The starting design is a nanobody (VHH) directed at a FERM domain-containing protein from Euteleostomi. Nothing here has been measured: structures and effects on binding are all computed.

Target sequence: MLSRFMSGSLRNLEREYNCTVRLLDDSEYTCTIQRDAKGQYLFDLICHHLNLLEKDYFGIRYVDPDKQRHWLGFTKCIAKQMKSQPPFTMCLRVKFYPPDPAALKEEITRCL

Starting binder: QLQLQESGPGLVKPSETLSLTCTVSGGPVIGSLVFQGWIRQPPGKGLEWIGHIYKSGRPEYNPSLENRVTISVDTSKNQFSLKLSSVTAADTAVYYCARWSFSPSNYKPNEVRGQGTLVTVSS

Predicted complex (target, then binder):
């Protein structure tokens, strides 16, 4: 009974979720996302905020309730994939990609 | 000018711990958009990222190595280090310490790498 009434009164709160993303300098970027927002939306907000030019070498890292580390899937709903309760906390991190430097535009950028 | 220099034993016995230190000169070991870490190159193979550590002290490790690797920072000596436990012949490589930084305005990446040190795992 109480959870049903609280669910009704909480519907607008669950339409937007608070997100905190720890940036590379340990500062925090805070925002709200829609309940059904996909990872790409959040990543685009961060890229715009930081003026990232080389977007392909960055990703968003999160930890699930079982303490396993994941890269945020950009085509997936943020809330659904994290399997945790809001507010969401995540980190901007560099994806290191080690293989063939001859296939890359900039070796230094790829090594990061 | 900023320079990185690896130091440590060049020969390590199997099952023991490989321990290397990187000394940073010409700049502080800590910085707001600065990461320090280790990469290696086994003979005749490509570069392999080992891990790095952020200003906060939070590490990121290569998943294939994470059970055996520790990276730490000593700000009083302007150094950071690598410990790789339970080594085998597969860990024989040239080991490089590296410092990655990003410009604050557009996050343009930059890398400074040490000269490298060969570590051989052999009885």
């Amino acid at each position: 009974m109480l959870s049903r009434f609280m669910s009704g009164s909480l519907r607008n709160l669950e339409r937007e979720y608070n997100c905190t993303v720890r940036l590379l300098d340990d500062s925090e970027y805070t925002c709200t996302i829609q309940r059904d927002a996909k990872g790409q939306y959040l990543f685009d907000l961060i890229c715009h905020h930081l003026n990232l030019l080389e977007k392909d070498y960055f990703g968003i890292r999160y930890v699930d309730p079982d303490k396993q580390r994941h890269w945020l899937g950009f085509t997936k709903c943020i809330a659904k994939q994290m399997k945790s309760q809001p507010p969401f906390t995540m980190c901007l991190r560099v994806k290191f990609y080690p293989p063939d430097p001859a296939a890359l535009k900039e070796e230094i950028t790829r090594c990061l | 000018q900023l320079q990185l220099q690896e130091s440590g034993p060049g020969l390590v016995k199997p099952s023991e711990t490989l321990s290397l230190t990187c000394t940073v000169s010409g700049g502080p070991v800590i910085g707001s958009l600065v990461f320090q870490g280790w990469i290696r190159q086994p003979p005749g193979k490509g570069l392999e990222w080992i891990g790095h550590i952020y200003k906060s002290g939070r590490p990121e490790y290569n998943p294939s190595l994470e059970n055996r690797v520790t990276i730490s920072v000593d700000t009083s000596k302007n150094q950071f280090s690598l410990k790789l436990s339970s080594v085998t012949a597969a860990d024989t490589a040239v080991y490089y310490c590296a410092r990655w930084s990003f410009s604050p305005s557009n996050y343009k990446p930059n890398e400074v790498r040490g000269q490298g040190t060969l570590v051989t795992v052999s009885s």

Numbering is sequential along each chain, with no antibody scheme. From CDR3, Phe102 and Tyr107 meet a hydrophobic patch around target Leu24 and Phe58, while CDR1's Leu33 touches target Leu24 and Asp25. CDR2 faces the target's strand residues Arg61, Arg69 and Arg93. Binder Trp49, His52 and Trp100 gather around Phe96 in a target loop.

## Variant 1: Y54F

Binder Tyr54 rests against target Arg93, and Y54F removes its hydroxyl. The prediction is that this weakens binding, so the starting design remains the current lead. The variant has no reliable placement, leaving the hydroxyl's role unexplained.

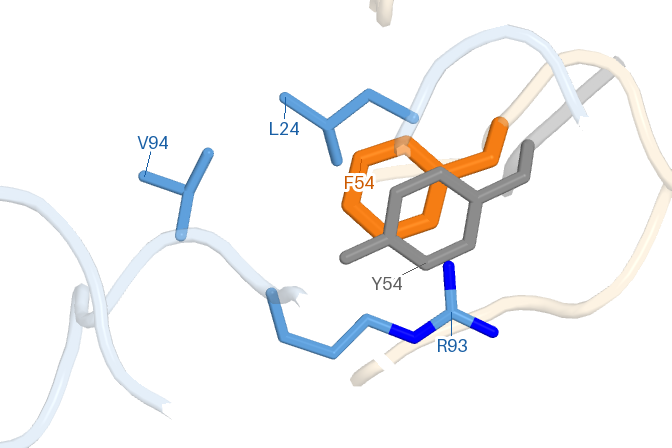
Y54F beside target Leu24, Arg93 and Val94, with the old side chain gray, the new one orange and target residues blue. The close-ups each come from a single predicted structure, whose polar contacts are dashed; the discussion ignores those that don't recur across predictions.

## Variant 2: H52I/Y107I

Isoleucine replaces both binder His52, which touches target Phe96, and binder Tyr107, which lies against target Leu24, Leu50, Leu52 and Phe58. The variant is predicted to bind less strongly and is dropped. Its pose is uncertain. Isoleucine may cover less surface than the rings do, but neither change can be singled out.

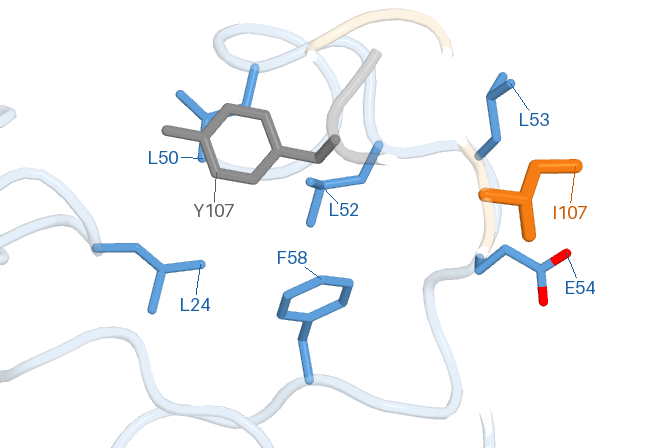
Y107I, laid onto the earlier design's pose, among target Leu24, Leu50, Leu52 and Phe58.

## Variant 3: R58D

Binder Arg58 sits near target Arg93, another positive charge. Should the binder carry R58D, its predicted affinity rises sharply, making this the current lead. The pose shifts, and Asp58 forms salt bridges with target Arg22 and Arg93. Repulsion has likely become attraction.

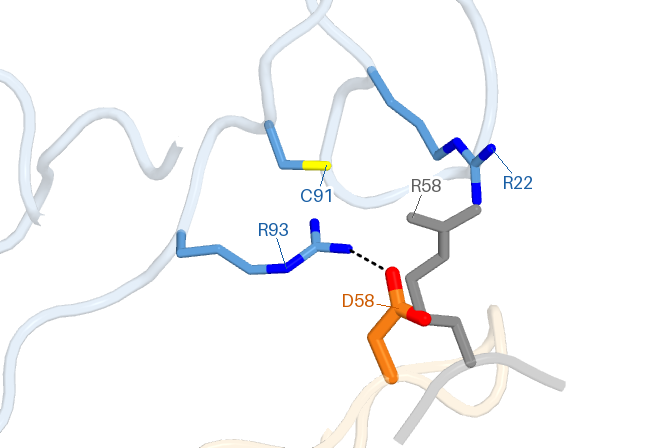
R58D with target Arg22, Cys91 and Arg93.

## Variant 4: E60W/E111Y

Binder Glu60 pairs with target Arg61 and Arg69 and touches Trp71, while binder Glu111 only grazes target Pro101 and Lys105. Adding E60W/E111Y is expected to make binding much weaker, so the current lead stands. No dependable pose emerges. Losing the acid at 60 is a plausible cause, though the changes are not separated.

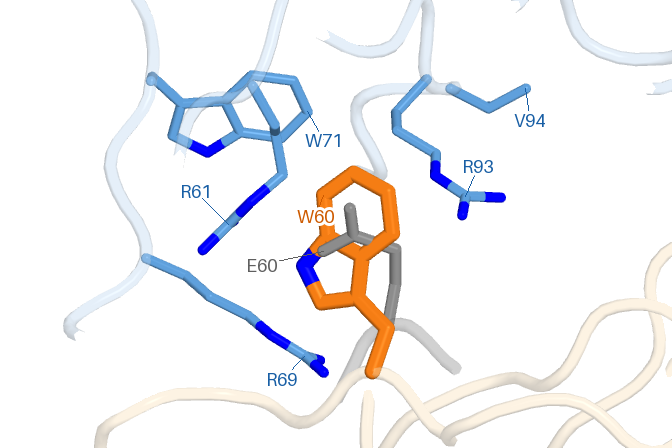
E60W with target Arg61, Arg69 and Trp71.

## Variant 5: H52M

H52M replaces the CDR2 histidine beside target Phe96 with a flexible, nonpolar chain. The model suggests that this weakens binding, and His52 stays. Met52 touches target Val94 instead, and as the binder moves, its Phe35 trades target Val94 for Leu24. The histidine's shape or polarity may help seat this region.

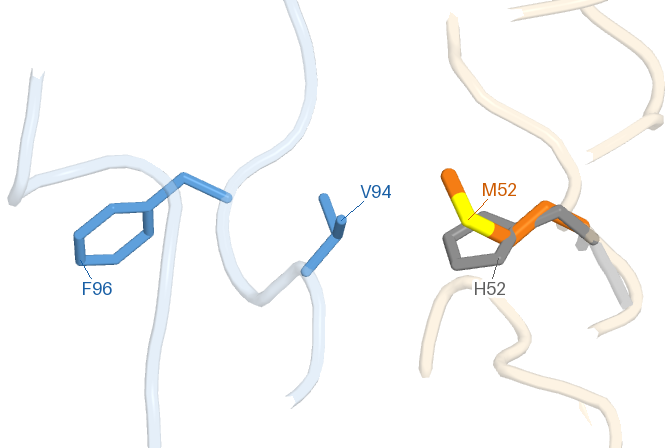
H52M with target Val94 and Phe96.

## Variant 6: Y54L/Y107K

In the current lead, Tyr54 touches target Leu24 and Arg93 and hydrogen-bonds to the backbone of target Val94. Binder Tyr107 occupies the leucine-rich patch. The Y54L/Y107K variant is predicted to bind far less strongly and is set aside. It cannot be placed reliably, but both changes could contribute: leucine's side chain cannot hydrogen-bond, and lysine brings charge to a nonpolar surface.

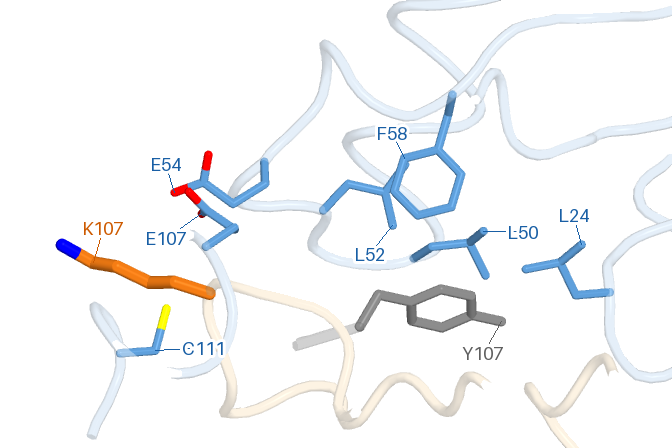
Y107K, overlaid on the earlier design's pose, near target Leu24, Leu50, Leu52 and Phe58.

## Variant 7: S105T

Binder Ser105, in CDR3, just brushes target Leu50 and Asn51. With S105T, computed affinity holds about steady, and serine is kept. Threonine makes the same glancing contact, so its extra methyl probably has little to engage.

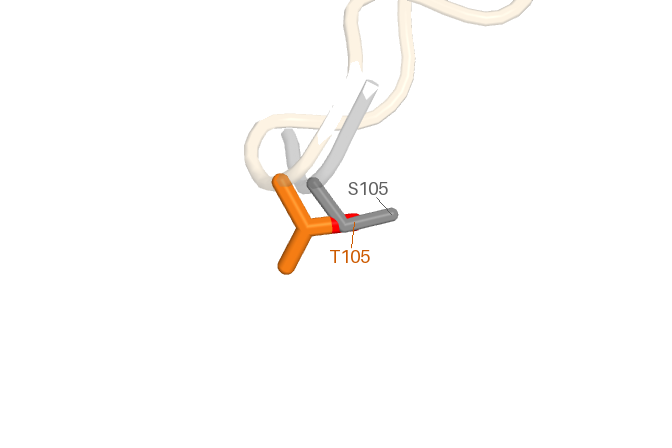
S105T, with no target residue near enough to draw.

## Variant 8: Y54M/F102M

Methionine replaces binder Tyr54, with its hydrogen bond to target Val94, and binder Phe102, which touches target Leu24, Phe58 and Val94. The pair is expected to make binding weaker and is not kept.

Met54 retains only target Leu24, while Met102 retains target Phe58 and Val94. In the altered pose, CDR2 gains other contacts with target Arg93 and Val94, but binder Asn106 leaves target Leu53. Flexible chains may fit less snugly than rings, though each change's share is unknown.

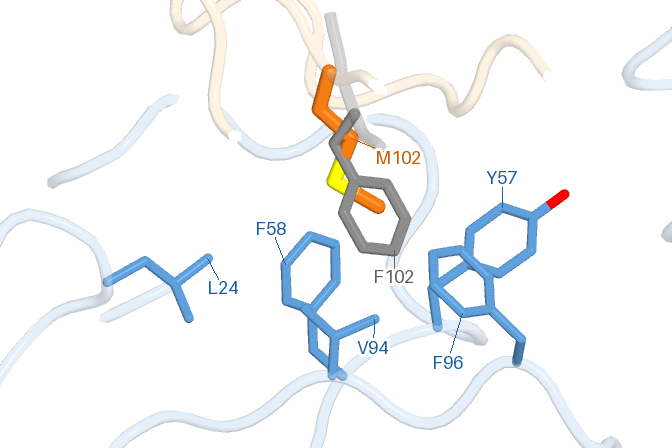
F102M with target Leu24, Phe58 and Val94.

## Variant 9: N106I

Binder Asn106 lies against Leu53 in a target loop. The prediction is that N106I weakens binding, so the current lead is unchanged. Although more hydrophobic, Ile106 finds no lasting contact. The binder shifts and its Tyr107 loses target Phe58, suggesting that asparagine supports the shape of CDR3.

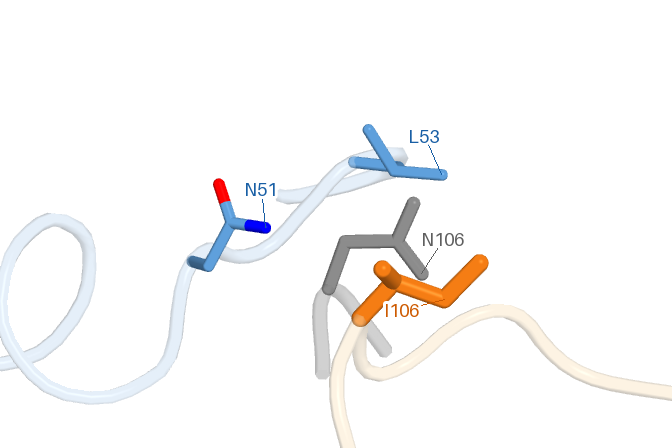
N106I with target Asn51 and Leu53.

## Variant 10: Q36V

Binder Gln36, in CDR1, has no consistent contact with the target. The Q36V variant binds more strongly in the model and becomes the current lead. Val36 also stays off the target, but the pose adjusts, bringing binder Pro109 against target Cys111 and binder Glu111 against target Leu112. The effect is presumably indirect, perhaps through packing within the nanobody.

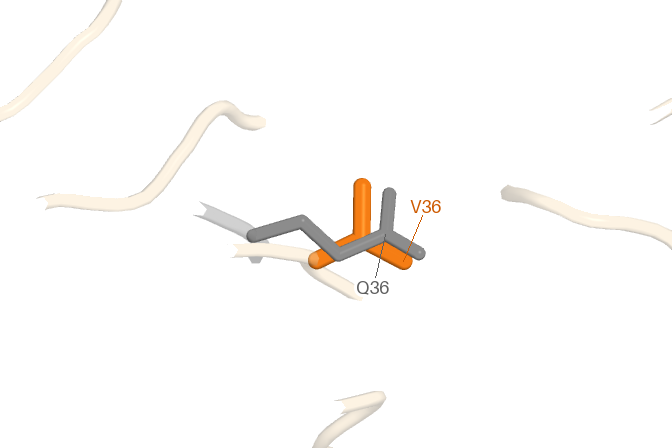
Q36V, with no target residue close enough to show.

## Variant 11: E60D

E60D shortens the binder acid that reaches target Arg61, Arg69 and Trp71. Should the binder carry it, predicted affinity falls, so Glu60 stays.

Asp60 keeps both salt bridges but loses Trp71. Binder Asp58 parts from target Arg22, and the contacts gained with Q36V disappear, although new ones form with target Asn51 and Tyr57. Reach seems to matter alongside charge.

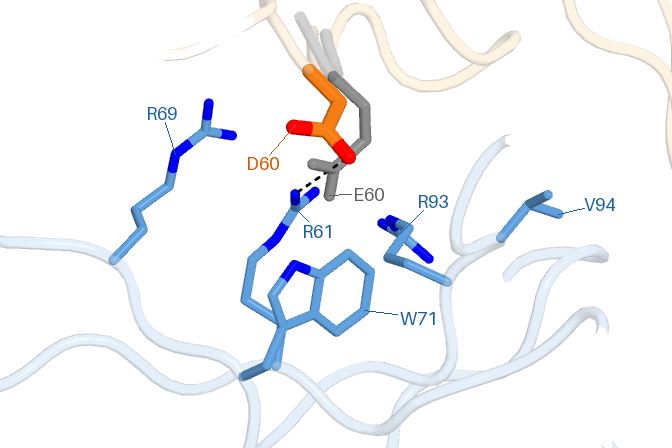
E60D with target Arg61, Arg69 and Trp71.

## Variant 12: D58Y

Binder Asp58 pairs with target Arg22 and Arg93. Adding D58Y is expected to make little difference to binding, and aspartate is retained. Tyr58 lies against target Arg69 and Arg93 and hydrogen-bonds to Arg69, while binder Pro109 loses target Cys111. The new contacts may offset the lost salt bridges, and much of R58D's benefit may come from removing the positive charge.

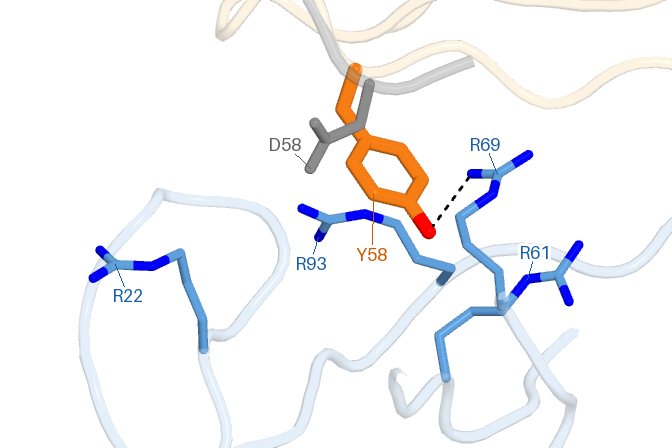
D58Y among target Arg22, Arg61, Arg69 and Arg93.

## Variant 13: P59T/W100I

Binder Pro59 hydrogen-bonds through its backbone to target Arg69, and binder Trp100 rests on target Phe96. The model indicates that P59T/W100I strengthens binding, and both changes enter the current lead.

Thr59 keeps the backbone bond, while Ile100 meets target Tyr97. Binder Phe35 also gains Tyr97, binder Trp49 reaches target Lys95, and binder His52 hydrogen-bonds to the target's Val94 backbone. In exchange, Phe35 and His52 leave Phe96, and binder Pro63 leaves Tyr97. A smaller residue at 100 may permit this repacking, but neither change is tested alone.

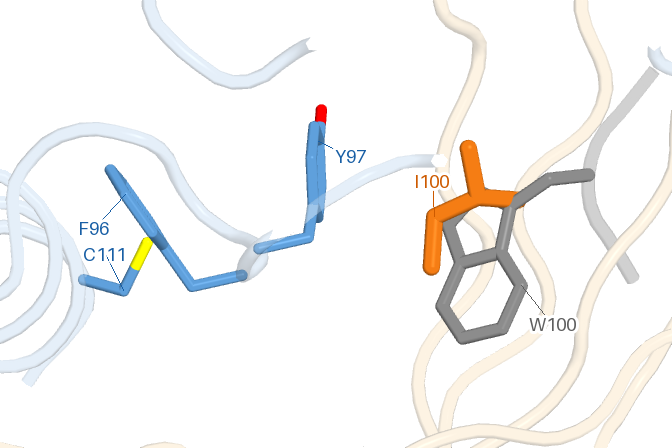
W100I with target Phe96, Tyr97 and Cys111.

## Variant 14: E60R

E60R reverses the binder charge paired with target Arg61 and Arg69. With it, computed affinity falls steeply, and the current lead stands. Arg60 touches target Trp71 and Arg61, but the salt bridges are gone and like charges sit together, probably repelling. Contacts with target Arg22, Lys95 and the Val94 backbone are also lost, though binder Ile39 gains target Tyr97.

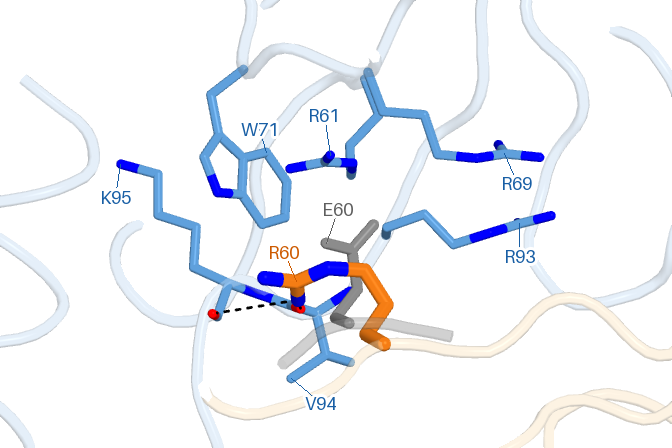
E60R with target Arg61, Arg69 and Trp71.

## Variant 15: E60D

Binder Glu60 still contacts target Arg61, Arg69 and Trp71, and E60D now comes on top of P59T/W100I. It is again expected to make binding weaker and is dropped. Asp60 keeps the salt bridges and misses Trp71. The pose shifts, letting binder Asp58 pair with the same arginines, while binder Phe35 and Trp49 lose contacts along target Lys95 to Tyr97. Glutamate's length may let the charged and aromatic regions fit at once.

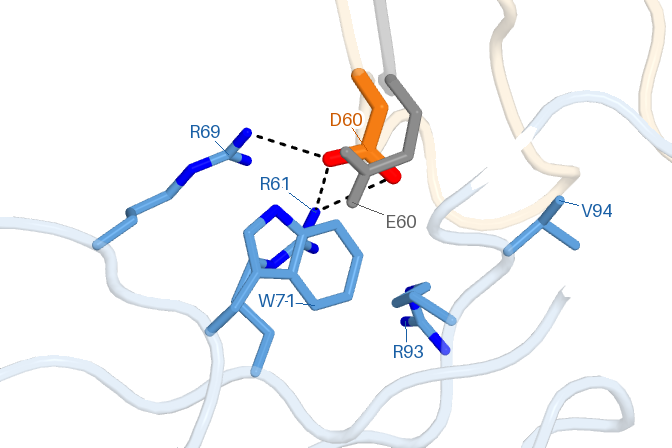
E60D beside target Arg61, Arg69, Trp71 and Arg93.

## Variant 16: F35Y

Binder Phe35, in CDR1, touches target Val94 and Tyr97. The F35Y variant is predicted to bind less strongly and is not kept. Tyr35 holds only Val94, and the repositioned binder loses contacts with target Lys95 and Arg22, though its Phe102 gains Val94. The hydroxyl may be hard to accommodate here.

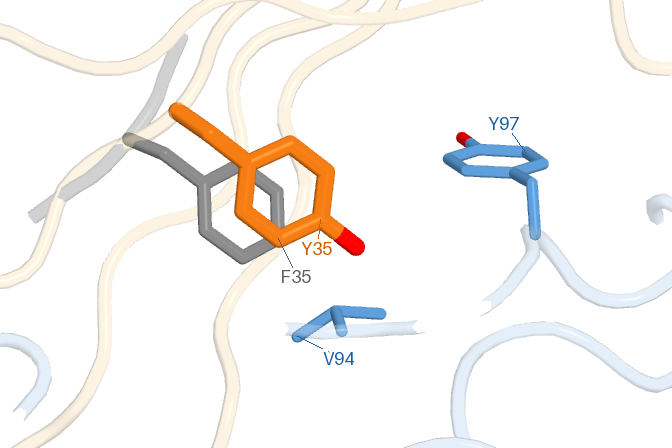
F35Y with target Val94 and Tyr97.

## What the predictions favor

The best design carries Q36V/R58D/P59T/W100I. It is predicted to bind far more strongly than the start, with a confidently modelled interface.

Final binder: QLQLQESGPGLVKPSETLSLTCTVSGGPVIGSLVFVGWIRQPPGKGLEWIGHIYKSGDTEYNPSLENRVTISVDTSKNQFSLKLSSVTAADTAVYYCARISFSPSNYKPNEVRGQGTLVTVSS

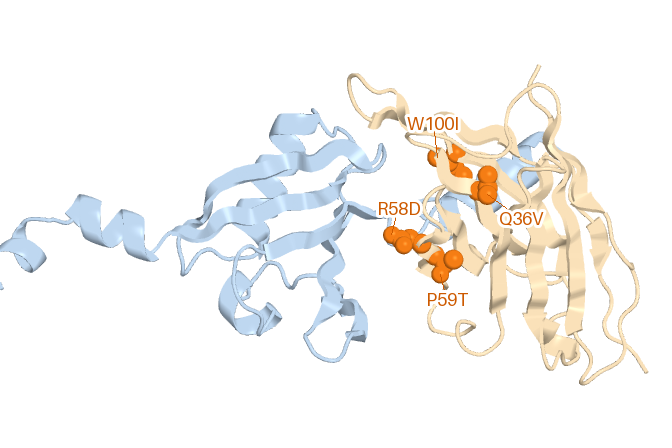
The final complex, with the target pale blue, the binder pale orange and side chains that differ from the start as orange spheres.

Opposite the target's arginine-rich strands, the predictions favor glutamate at binder position 60 and aspartate or tyrosine at 58. Along target Val94 to Tyr97, they favor binder His52 and Tyr54 for hydrogen bonds to the backbone, with Phe35 and Trp49 supplying aromatic packing. Binder Ile100 is supported only together with Thr59.

The patch around target Leu24 and Phe58 appears to suit the binder's Phe102 and Tyr107 rings, though that evidence comes from paired changes. Binder Asn106 is preferred to isoleucine, position 105 accepts serine or threonine, and Val36 helps without steady target contact.

Above all, the predictions argue against positive charge at binder positions 58 and 60. They also disfavor a shorter acid at 60, methionine at 52, removing the hydroxyl at 54 and adding one at 35.